Designing a minibinder against a DUF2240 domain-containing protein

A tyrosine sits in a helix near the end of the target sequence, offering both an aromatic ring and a hydroxyl group among leucines, isoleucines and charged residues. The target is a DUF2240 domain-containing protein from unclassified Thermoplasmata, and the sequence may be just one domain of it. Binding was never measured, and every structure and outcome described here was computed.

Target: MPSEAEIIIAFIFKRSGKVELSFSEMYLTLSMDLKWFTPDNAKKFINNALKQQLLFKKAEVLRPGFEINKINVPFGFNPAGKNLYKDEKKPTEISIFDEIVEKISRKNRIKKEDIYEKIKKIEQEKNINSDVATLLVFKEFGINLEKFYEKIEIK

Starting binder: SEEEEAEESEEEFEEALELLERNLEEIREAGGPGSVEWRVARRRFRRSFDEILDLIADSPGVTKEEQKRRLDIAYEAARRLAQ

A model of the two together, with the target as the first chain:
């Protein structure tokens, strides 16, 4: 049985007639054209779909991770703009950041709390974006940042 | 002024991004994961990515939102060539 997320993705690709859509084309369609989501919720939907492998990023475009032609989109379909798609295919509770923090913790024999505290200290001391501060700390512990982006979602 | 610093930092970021993309092309030109040339090119790319992260973090006159935008751009460029 297709999830609501699968129906939404199939609808958008069928509506466009394209086999690939950019991230911005998709979230603008969801938020501005269809008005099913706010811009922020549309971005969250797309990122969750990538995590659930309902979408794949190839170069700078997104493709469906399933055969859209087999999805029957109900007549008059309207998803109500909720963030329900997360609950149908719950990811693990551990984010990719938490996996990396755990790896640093085990490899260097440092408590996870101390790693999070270091991130917050750098964020405050440099007055910088929290994602940037996180990656600076990861770099300090020798995490190969280039391999990291194979697993990081656009946020 | 902070506006002047932000404009100068954007030019520095664009130059650093061009270098990152050039280093990715060197990986593509290398002979594959088993070769010394490939390992050297990967190391150079890693260094340039580490440097662009430092540049983003240390740019004066740049907001946290602009830092995030630059980080996303650098990641997207790197992801493009990792696949």
């Amino acid at each position: 049985m297709p999830s609501e997320a699968e129906i939404i993705i199939a609808f958008i690709f069928k509506r466009s007639g394209k086999v690939e859509l950019s991230f911005s084309e998709m979230y603008l369609t969801l938020s501005m054209d269809l008005k099913w989501f706010t811009p922020d919720n549309a971005k969250k939907f797309i990122n969750n779909a990538l995590k659930q492998q309902l979408l794949f990023k190839k170069a700078e475009v997104l493709r469906p991770g399933f055969e859209i032609n087999k999805i029957n989109v109900p007549f008059g379909f309207n998803p109500a703009g909720k963030n329900l798609y997360k609950d149908e295919k719950k990811p693990t509770e551990i984010s990719i950041f938490d996996e990396i923090v755990e790896k640093i913790s085990r490899k260097n024999r440092i408590k996870k709390e101390d790693i999070y505290e270091k991130i917050k200290k750098i964020e405050q001391e440099k007055n910088i974006n929290s994602d940037v501060a996180t990656l600076l700390v990861f770099k300090e512990f020798g995490i190969n940042l280039e391999k990291f982006y194979e697993k990081i979602e656009i946020k | 002024s902070e506006e002047e610093e932000a404009e100068e930092s954007e030019e520095e970021f664009e130059e650093a991004l061009e270098l990152l993309e050039r280093n990715l092309e060197e990986i593509r030109e290398a002979g594959g994961p088993g070769s010394v040339e490939w390992r050297v090119a990967r190391r150079r790319f890693r260094r340039s990515f580490d440097e662009i992260l430092d540049l983003i973090a240390d740019s004066p006159g740049v907001t946290k939102e602009e830092q995030k935008r630059r980080l996303d751009i650098a990641y997207e460029a790197a992801r493009r060539l990792a696949q």

The binder had 83 residues, so any higher residue number belongs to the target. Its second helix laid Phe49 and Leu53 against target Leu135, Leu136, Leu145 and Tyr149, while its third ran from the target loop at Asn127 to Asn129 across to Ile152.

Trial 1 swapped aspartate 50 to phenylalanine in the second helix, and the binder was predicted to bind much like the starting design. The aspartate had touched target Lys139 and made a backbone hydrogen bond to it. The ring gave up that bond but rested against both Lys139 and Leu145, apparently an even trade, and the mutation was set aside.

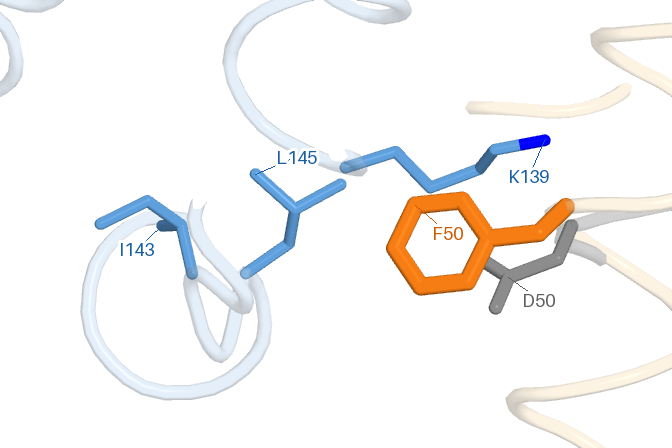
Binder aspartate 50 to phenylalanine, with the old side chain in gray laid onto the new pose, the new one in orange, and target Lys139, Ile143 and Leu145 in blue. Here and below, any dashes link polar atoms that lie close in one sampled model; the text counts only contacts that most of the models share.

Given aspartate 50 to phenylalanine plus arginine 79 to lysine, trial 2 was expected to roughly equal the starting design in binding. Arg79, in the third helix, had hydrogen-bonded to the backbone of target Tyr149 and Ile152. Lysine, lacking arginine's broad array of donors, found no lasting partner. The binder shifted and brought Ala57 against target Ile128, perhaps compensating. Neither mutation was kept.

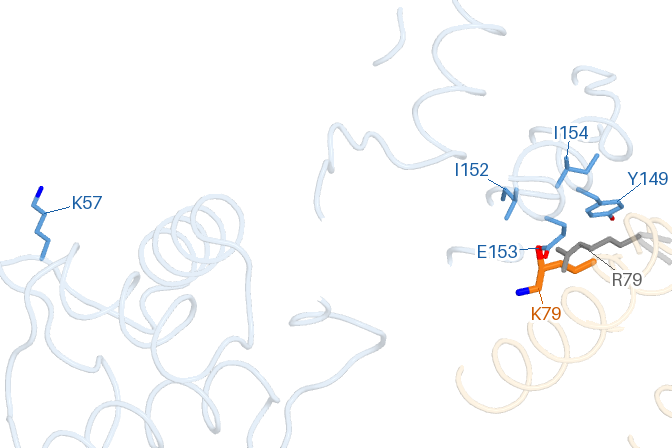
Binder arginine 79 to lysine, near target Tyr149, Ile152 and Ile154.

Introducing phenylalanine 49 to leucine and leucine 53 to glutamate in trial 3 lowered predicted binding sharply. The smaller Leu49 still reached target Tyr149 but lost Leu145. Glu53 gave up Leu136 and formed a salt bridge with Lys139 as the binder moved. Lost nonpolar contact and a charge beside target Leu135 were both plausible costs, though the trial could not separate them.

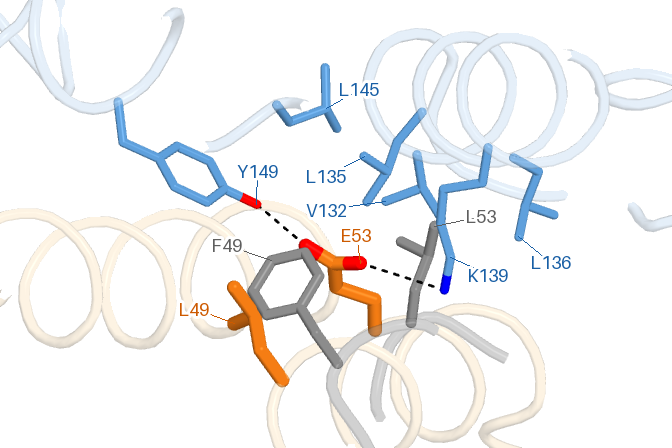
Binder phenylalanine 49 to leucine and leucine 53 to glutamate, with target Leu135, Leu136, Lys139, Leu145 and Tyr149.

As a variant of the starting design, trial 4, with arginine 46 to glutamine and alanine 57 to valine, was modelled as a weaker binder. In the second helix, Gln46 left target Asn144 and Glu146 for Tyr149, while Val57 touched Leu136 just as alanine had. Binder Asp58 lost its salt bridge to Lys126, and Arg79 its bond to Ile152. Either mutation could have been responsible.

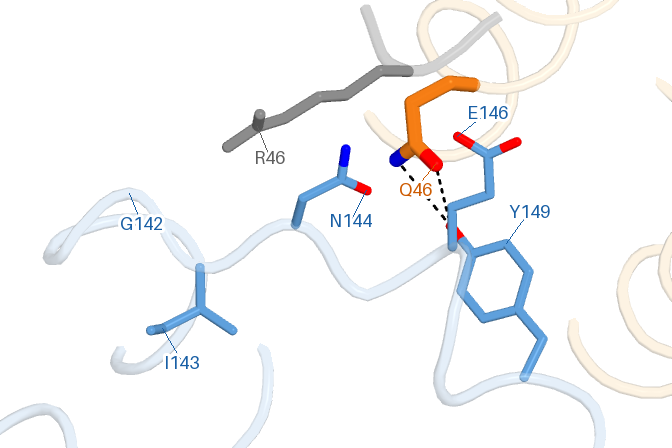
Binder arginine 46 to glutamine, near target Asn144, Glu146 and Tyr149.

Trial 5 combined aspartate 50 to phenylalanine, glutamate 51 to aspartate and alanine 78 to glycine, and according to the prediction it bound better than the starting design. Phe50 again met target Lys139 and Leu145, position 51 had no consistent partner before or after, and Gly78 in the third helix only grazed Tyr149, which alanine had leaned on. The binder resettled, giving Arg46 a salt bridge to Glu146. Removing a methyl group may have allowed that movement, but no single mutation could be credited. All three were carried forward.

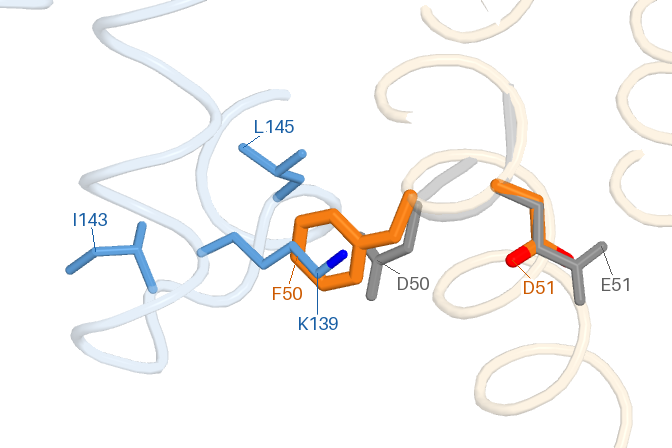
Binder aspartate 50 to phenylalanine and glutamate 51 to aspartate, with the old binder laid onto the new pose beside target Lys139, Ile143 and Leu145.

Trial 6 swapped aspartate 54 to glutamate, glutamine 67 to tyrosine and glutamate 76 to valine, and the binder ended up far weaker in the prediction than the best design so far. It could not be placed reliably, so only the old contacts offered clues. Asp54 had paired with target Lys139, and Glu76 had rested on the binder's own Phe11 and Leu34. Gln67, in the third helix, had hydrogen-bonded to the backbone of target Asn129, a fit that a bulky ring might not reproduce.

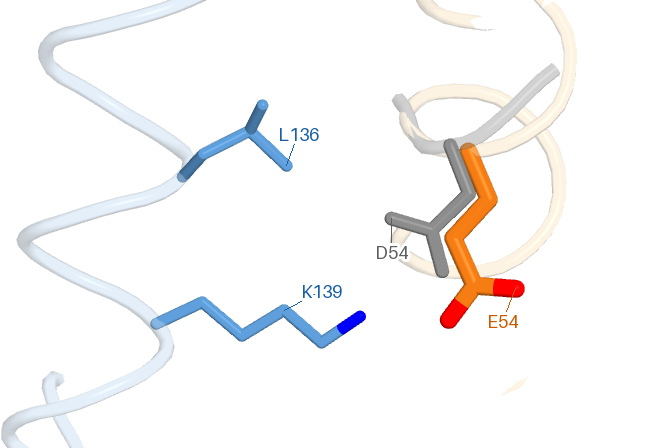
Binder aspartate 54 to glutamate, laid onto the earlier pose near target Leu136 and Lys139.

Given arginine 46 to aspartate and leucine 53 to asparagine, trial 7 was expected to surpass the best design so far in binding. Asp46 surrendered the salt bridge to target Glu146, instead touching Leu145 and hydrogen-bonding to Tyr149. Asn53 stayed against Val132 and Leu135 and added a bond to the Val132 backbone, showing how a neutral amide can find a partner on a greasy surface. In the shifted pose, binder Phe49 gained Leu135 and Phe148, and Arg42 bonded to the Leu145 backbone. The gain belonged to the pair, and both were kept.

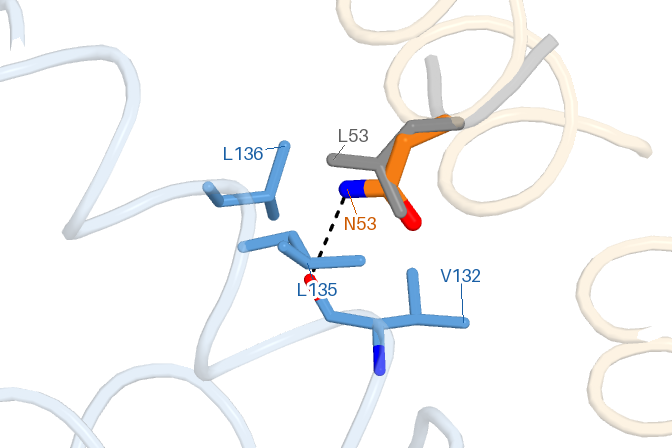
Binder leucine 53 to asparagine, with target Val132, Leu135 and Leu136.

Introducing lysine 68 to glutamine in trial 8 raised predicted binding. This third-helix lysine had formed a salt bridge with target Asp131. Glutamine, which can both donate and accept hydrogen bonds, bonded to Asn129 and Asp131 and lay against Lys155, while binder Tyr75 also gained a bond to Asp131. A neutral amide probably suited this mixture of charges better than a positive group did. This became the best design so far.

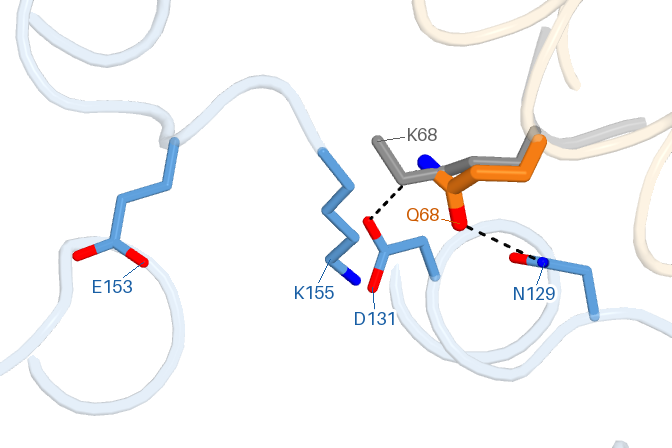
Binder lysine 68 to glutamine, with target Asn129, Asp131 and Lys155.

As a variant of that design, trial 9, with arginine 42 to glutamine and tyrosine 75 to asparagine, was predicted to be a weaker binder. From the second helix, Arg42 had bonded to the backbone of target Leu145 and Glu146, whereas Gln42 merely brushed Tyr149. Tyr75 had covered Phe148, Ile152 and Ile154 while bonding to Asp131, and Asn75 retained only Ile152. Both replacements seemed too short for their jobs, although their shares of the loss were unknown.

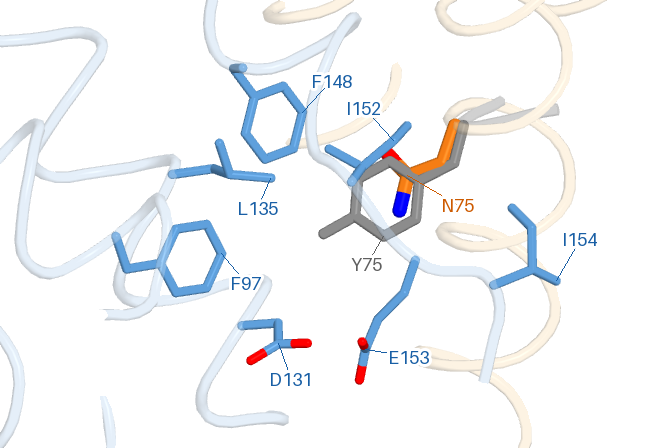
Binder tyrosine 75 to asparagine, near target Asp131, Phe148, Ile152 and Ile154.

According to the prediction for trial 10, the tyrosine 75 to isoleucine variant bound worse than the best design so far. Isoleucine kept the contacts with target Phe148, Ile152 and Ile154 but could not hydrogen-bond to Asp131. Nonpolar contact alone therefore seemed insufficient, and the tyrosine's hydroxyl, its flat ring or both probably mattered.

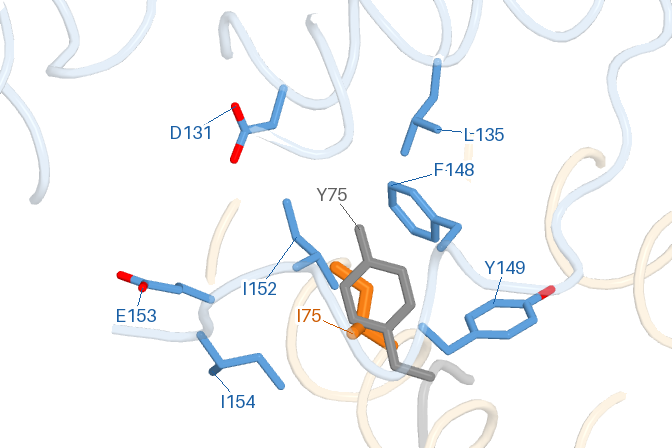
Binder tyrosine 75 to isoleucine, near target Asp131, Phe148, Ile152 and Ile154.

Trial 11 swapped phenylalanine 49 to glutamine, and the modelled binder ended up far weaker than the best design so far. The ring had nestled among target Leu135, Leu145, Phe148 and Tyr149. Glutamine added a hydrogen bond to Tyr149 but lost Leu135 and Phe148, and binder Arg42, Asp46 and Tyr75 also lost hydrogen bonds. This suggested a need for a large nonpolar ring, consistent with the leucine in trial 3.

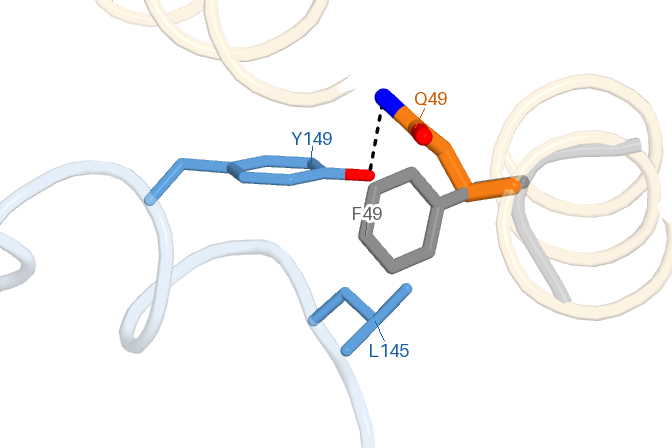
Binder phenylalanine 49 to glutamine, with the old binder laid onto the new pose beside target Leu145 and Tyr149.

Given aspartate 46 to phenylalanine, trial 12 was expected to fall far short of the best design so far in binding. No trustworthy arrangement of the complex emerged. Asp46 had fitted against target Leu145 while accepting a hydrogen bond from Tyr149. Phenylalanine could not replace that bond, and its bulk may have crowded the neighbouring target loop.

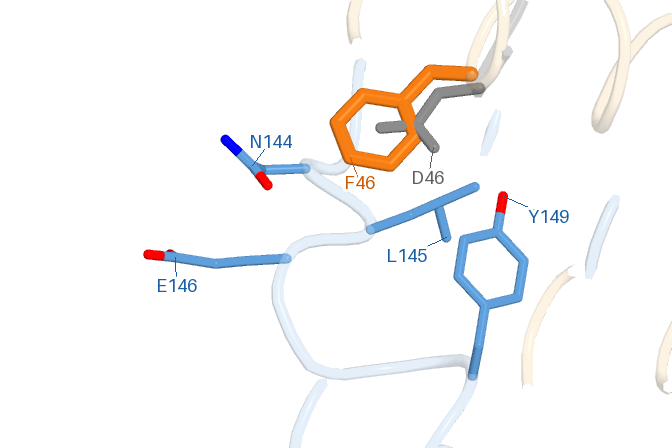
Binder aspartate 46 to phenylalanine, laid onto the earlier pose near target Asn144, Leu145, Glu146 and Tyr149.

Introducing aspartate 54 to glutamate alone in trial 13 left predicted binding about level with the best design so far. The longer second-helix side chain preserved the salt bridge to target Lys139 and also touched Leu136. Either acid seemed to serve, so this mutation alone was unlikely to explain trial 6. Aspartate was retained.

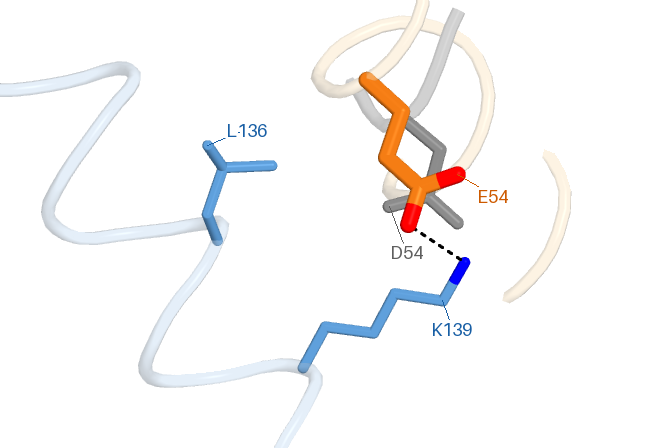
Binder aspartate 54 to glutamate, with target Leu136 and Lys139.

As a variant of the best design so far, trial 14, alanine 77 to valine, was computed to be about equally effective at binding. Neither residue at this third-helix position made lasting contact with the target, so the extra bulk presumably had nothing there to act on. Alanine stayed.

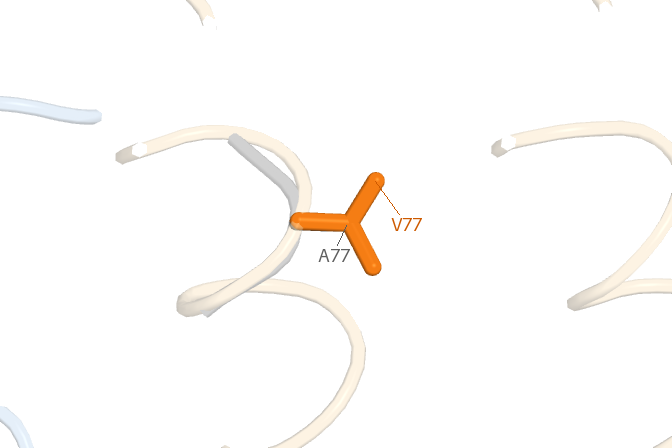
Binder alanine 77 to valine, with no target residue close enough to draw.

Trial 15 changed glutamine 67 to isoleucine and aspartate 72 to tryptophan, and according to the prediction it bound far worse than the best design so far. Its position on the target was too uncertain to read new contacts. Isoleucine could not supply the side-chain bond that Gln67 had made to the Asn129 backbone, and tryptophan may have been too large where Asp72 had met target Ile154. As in trial 6, position 67 was a suspect but was not tested alone.

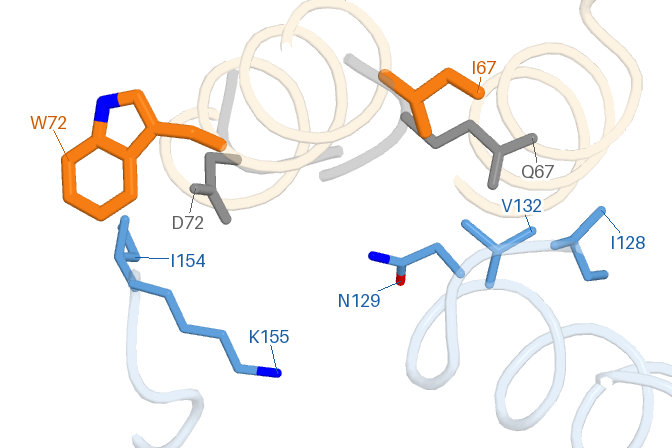
Binder glutamine 67 to isoleucine and aspartate 72 to tryptophan, laid onto the earlier pose near target Ile128, Asn129 and Ile154.

Trial 16 swapped arginine 79 to methionine, and the binder ended up with far weaker predicted binding than the best design so far. Arginine had bonded to the backbone of target Tyr149 and Ile152 and lain against Ile154. Methionine only touched Tyr149, and as the binder shifted, Asp46 and Phe49 both lost that tyrosine. Lysine had been tolerated without the backbone bonds in trial 2, so positive charge may have mattered, or this later pose may have depended more on the bonds.

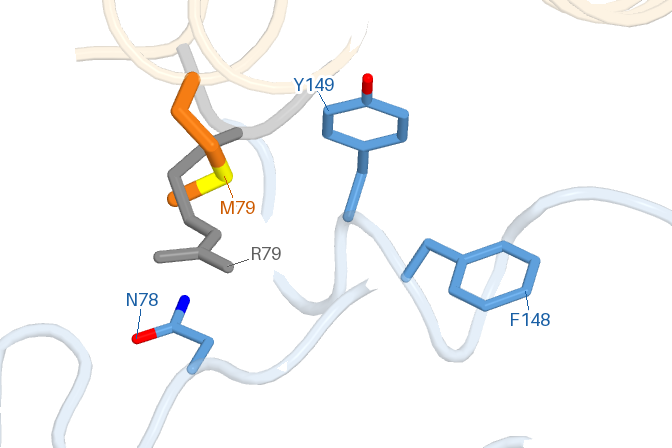
Binder arginine 79 to methionine, with the old binder laid onto the new pose beside target Asn78, Phe148 and Tyr149.

Given phenylalanine 45 to tyrosine, trial 17 was expected to fall short of the best design so far in binding. The second-helix ring still lay against target Tyr149 and now hydrogen-bonded to it. However, binder Asp46 lost its own bond to Tyr149, and Phe49 lost Phe148 and Tyr149. The added hydroxyl seemed to compete for a partner that was already well served.

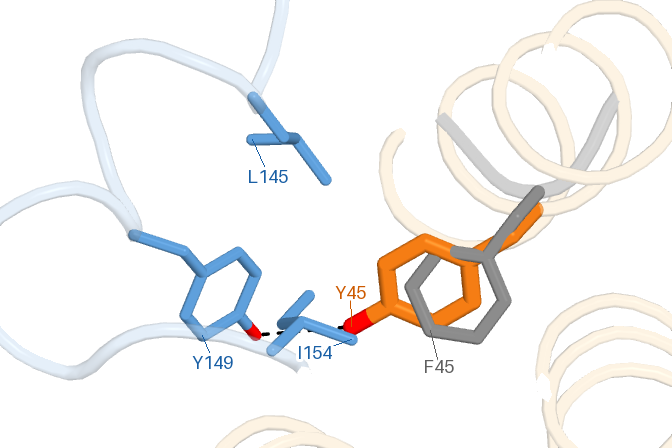
Binder phenylalanine 45 to tyrosine, near target Leu145, Tyr149 and Ile154.

The best design overall came from trial 8. It carried Asp46, Phe50, Asp51, Asn53, Gln68 and Gly78, had a confidently modelled interface, and was predicted to bind far better than the start.

Final binder: SEEEEAEESEEEFEEALELLERNLEEIREAGGPGSVEWRVARRRFDRSFFDINDLIADSPGVTKEEQQRRLDIAYEAGRRLAQ

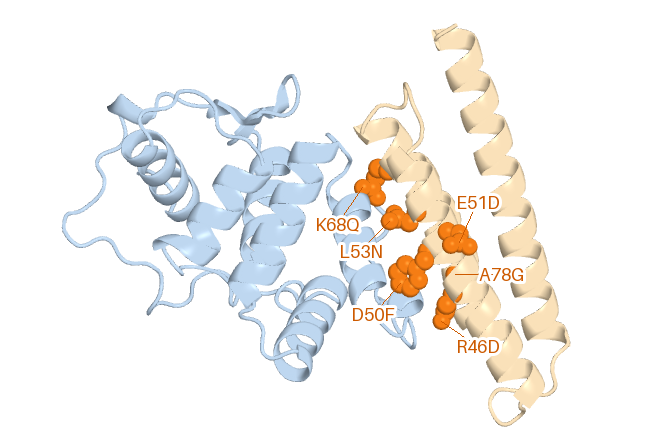
The final complex, with the target pale blue, the binder pale orange and the side chains that differ from the start as orange spheres.

For this target, the predictions favored aromatic packing surrounded by well-placed hydrogen bonds. On the binder's second helix, that meant Phe49 among target Leu135, Leu145, Phe148 and Tyr149, with a plain ring at 45 and a small acceptor at 46 sharing Tyr149. A neutral amide at 53 reached the Val132 backbone, and either acid at 54 paired with Lys139. On the third helix, they favored glutamine at 68 for Asn129 and Asp131, tyrosine at 75 to link Asp131 with the nonpolar patch, arginine at 79 for the target backbone, and probably glutamine at 67. The choices to avoid were a polar and perhaps any smaller residue at 49, a bulky ring at 46, aliphatic replacements at 75 or 79, and a new hydrogen bond to Tyr149 that displaced existing contacts.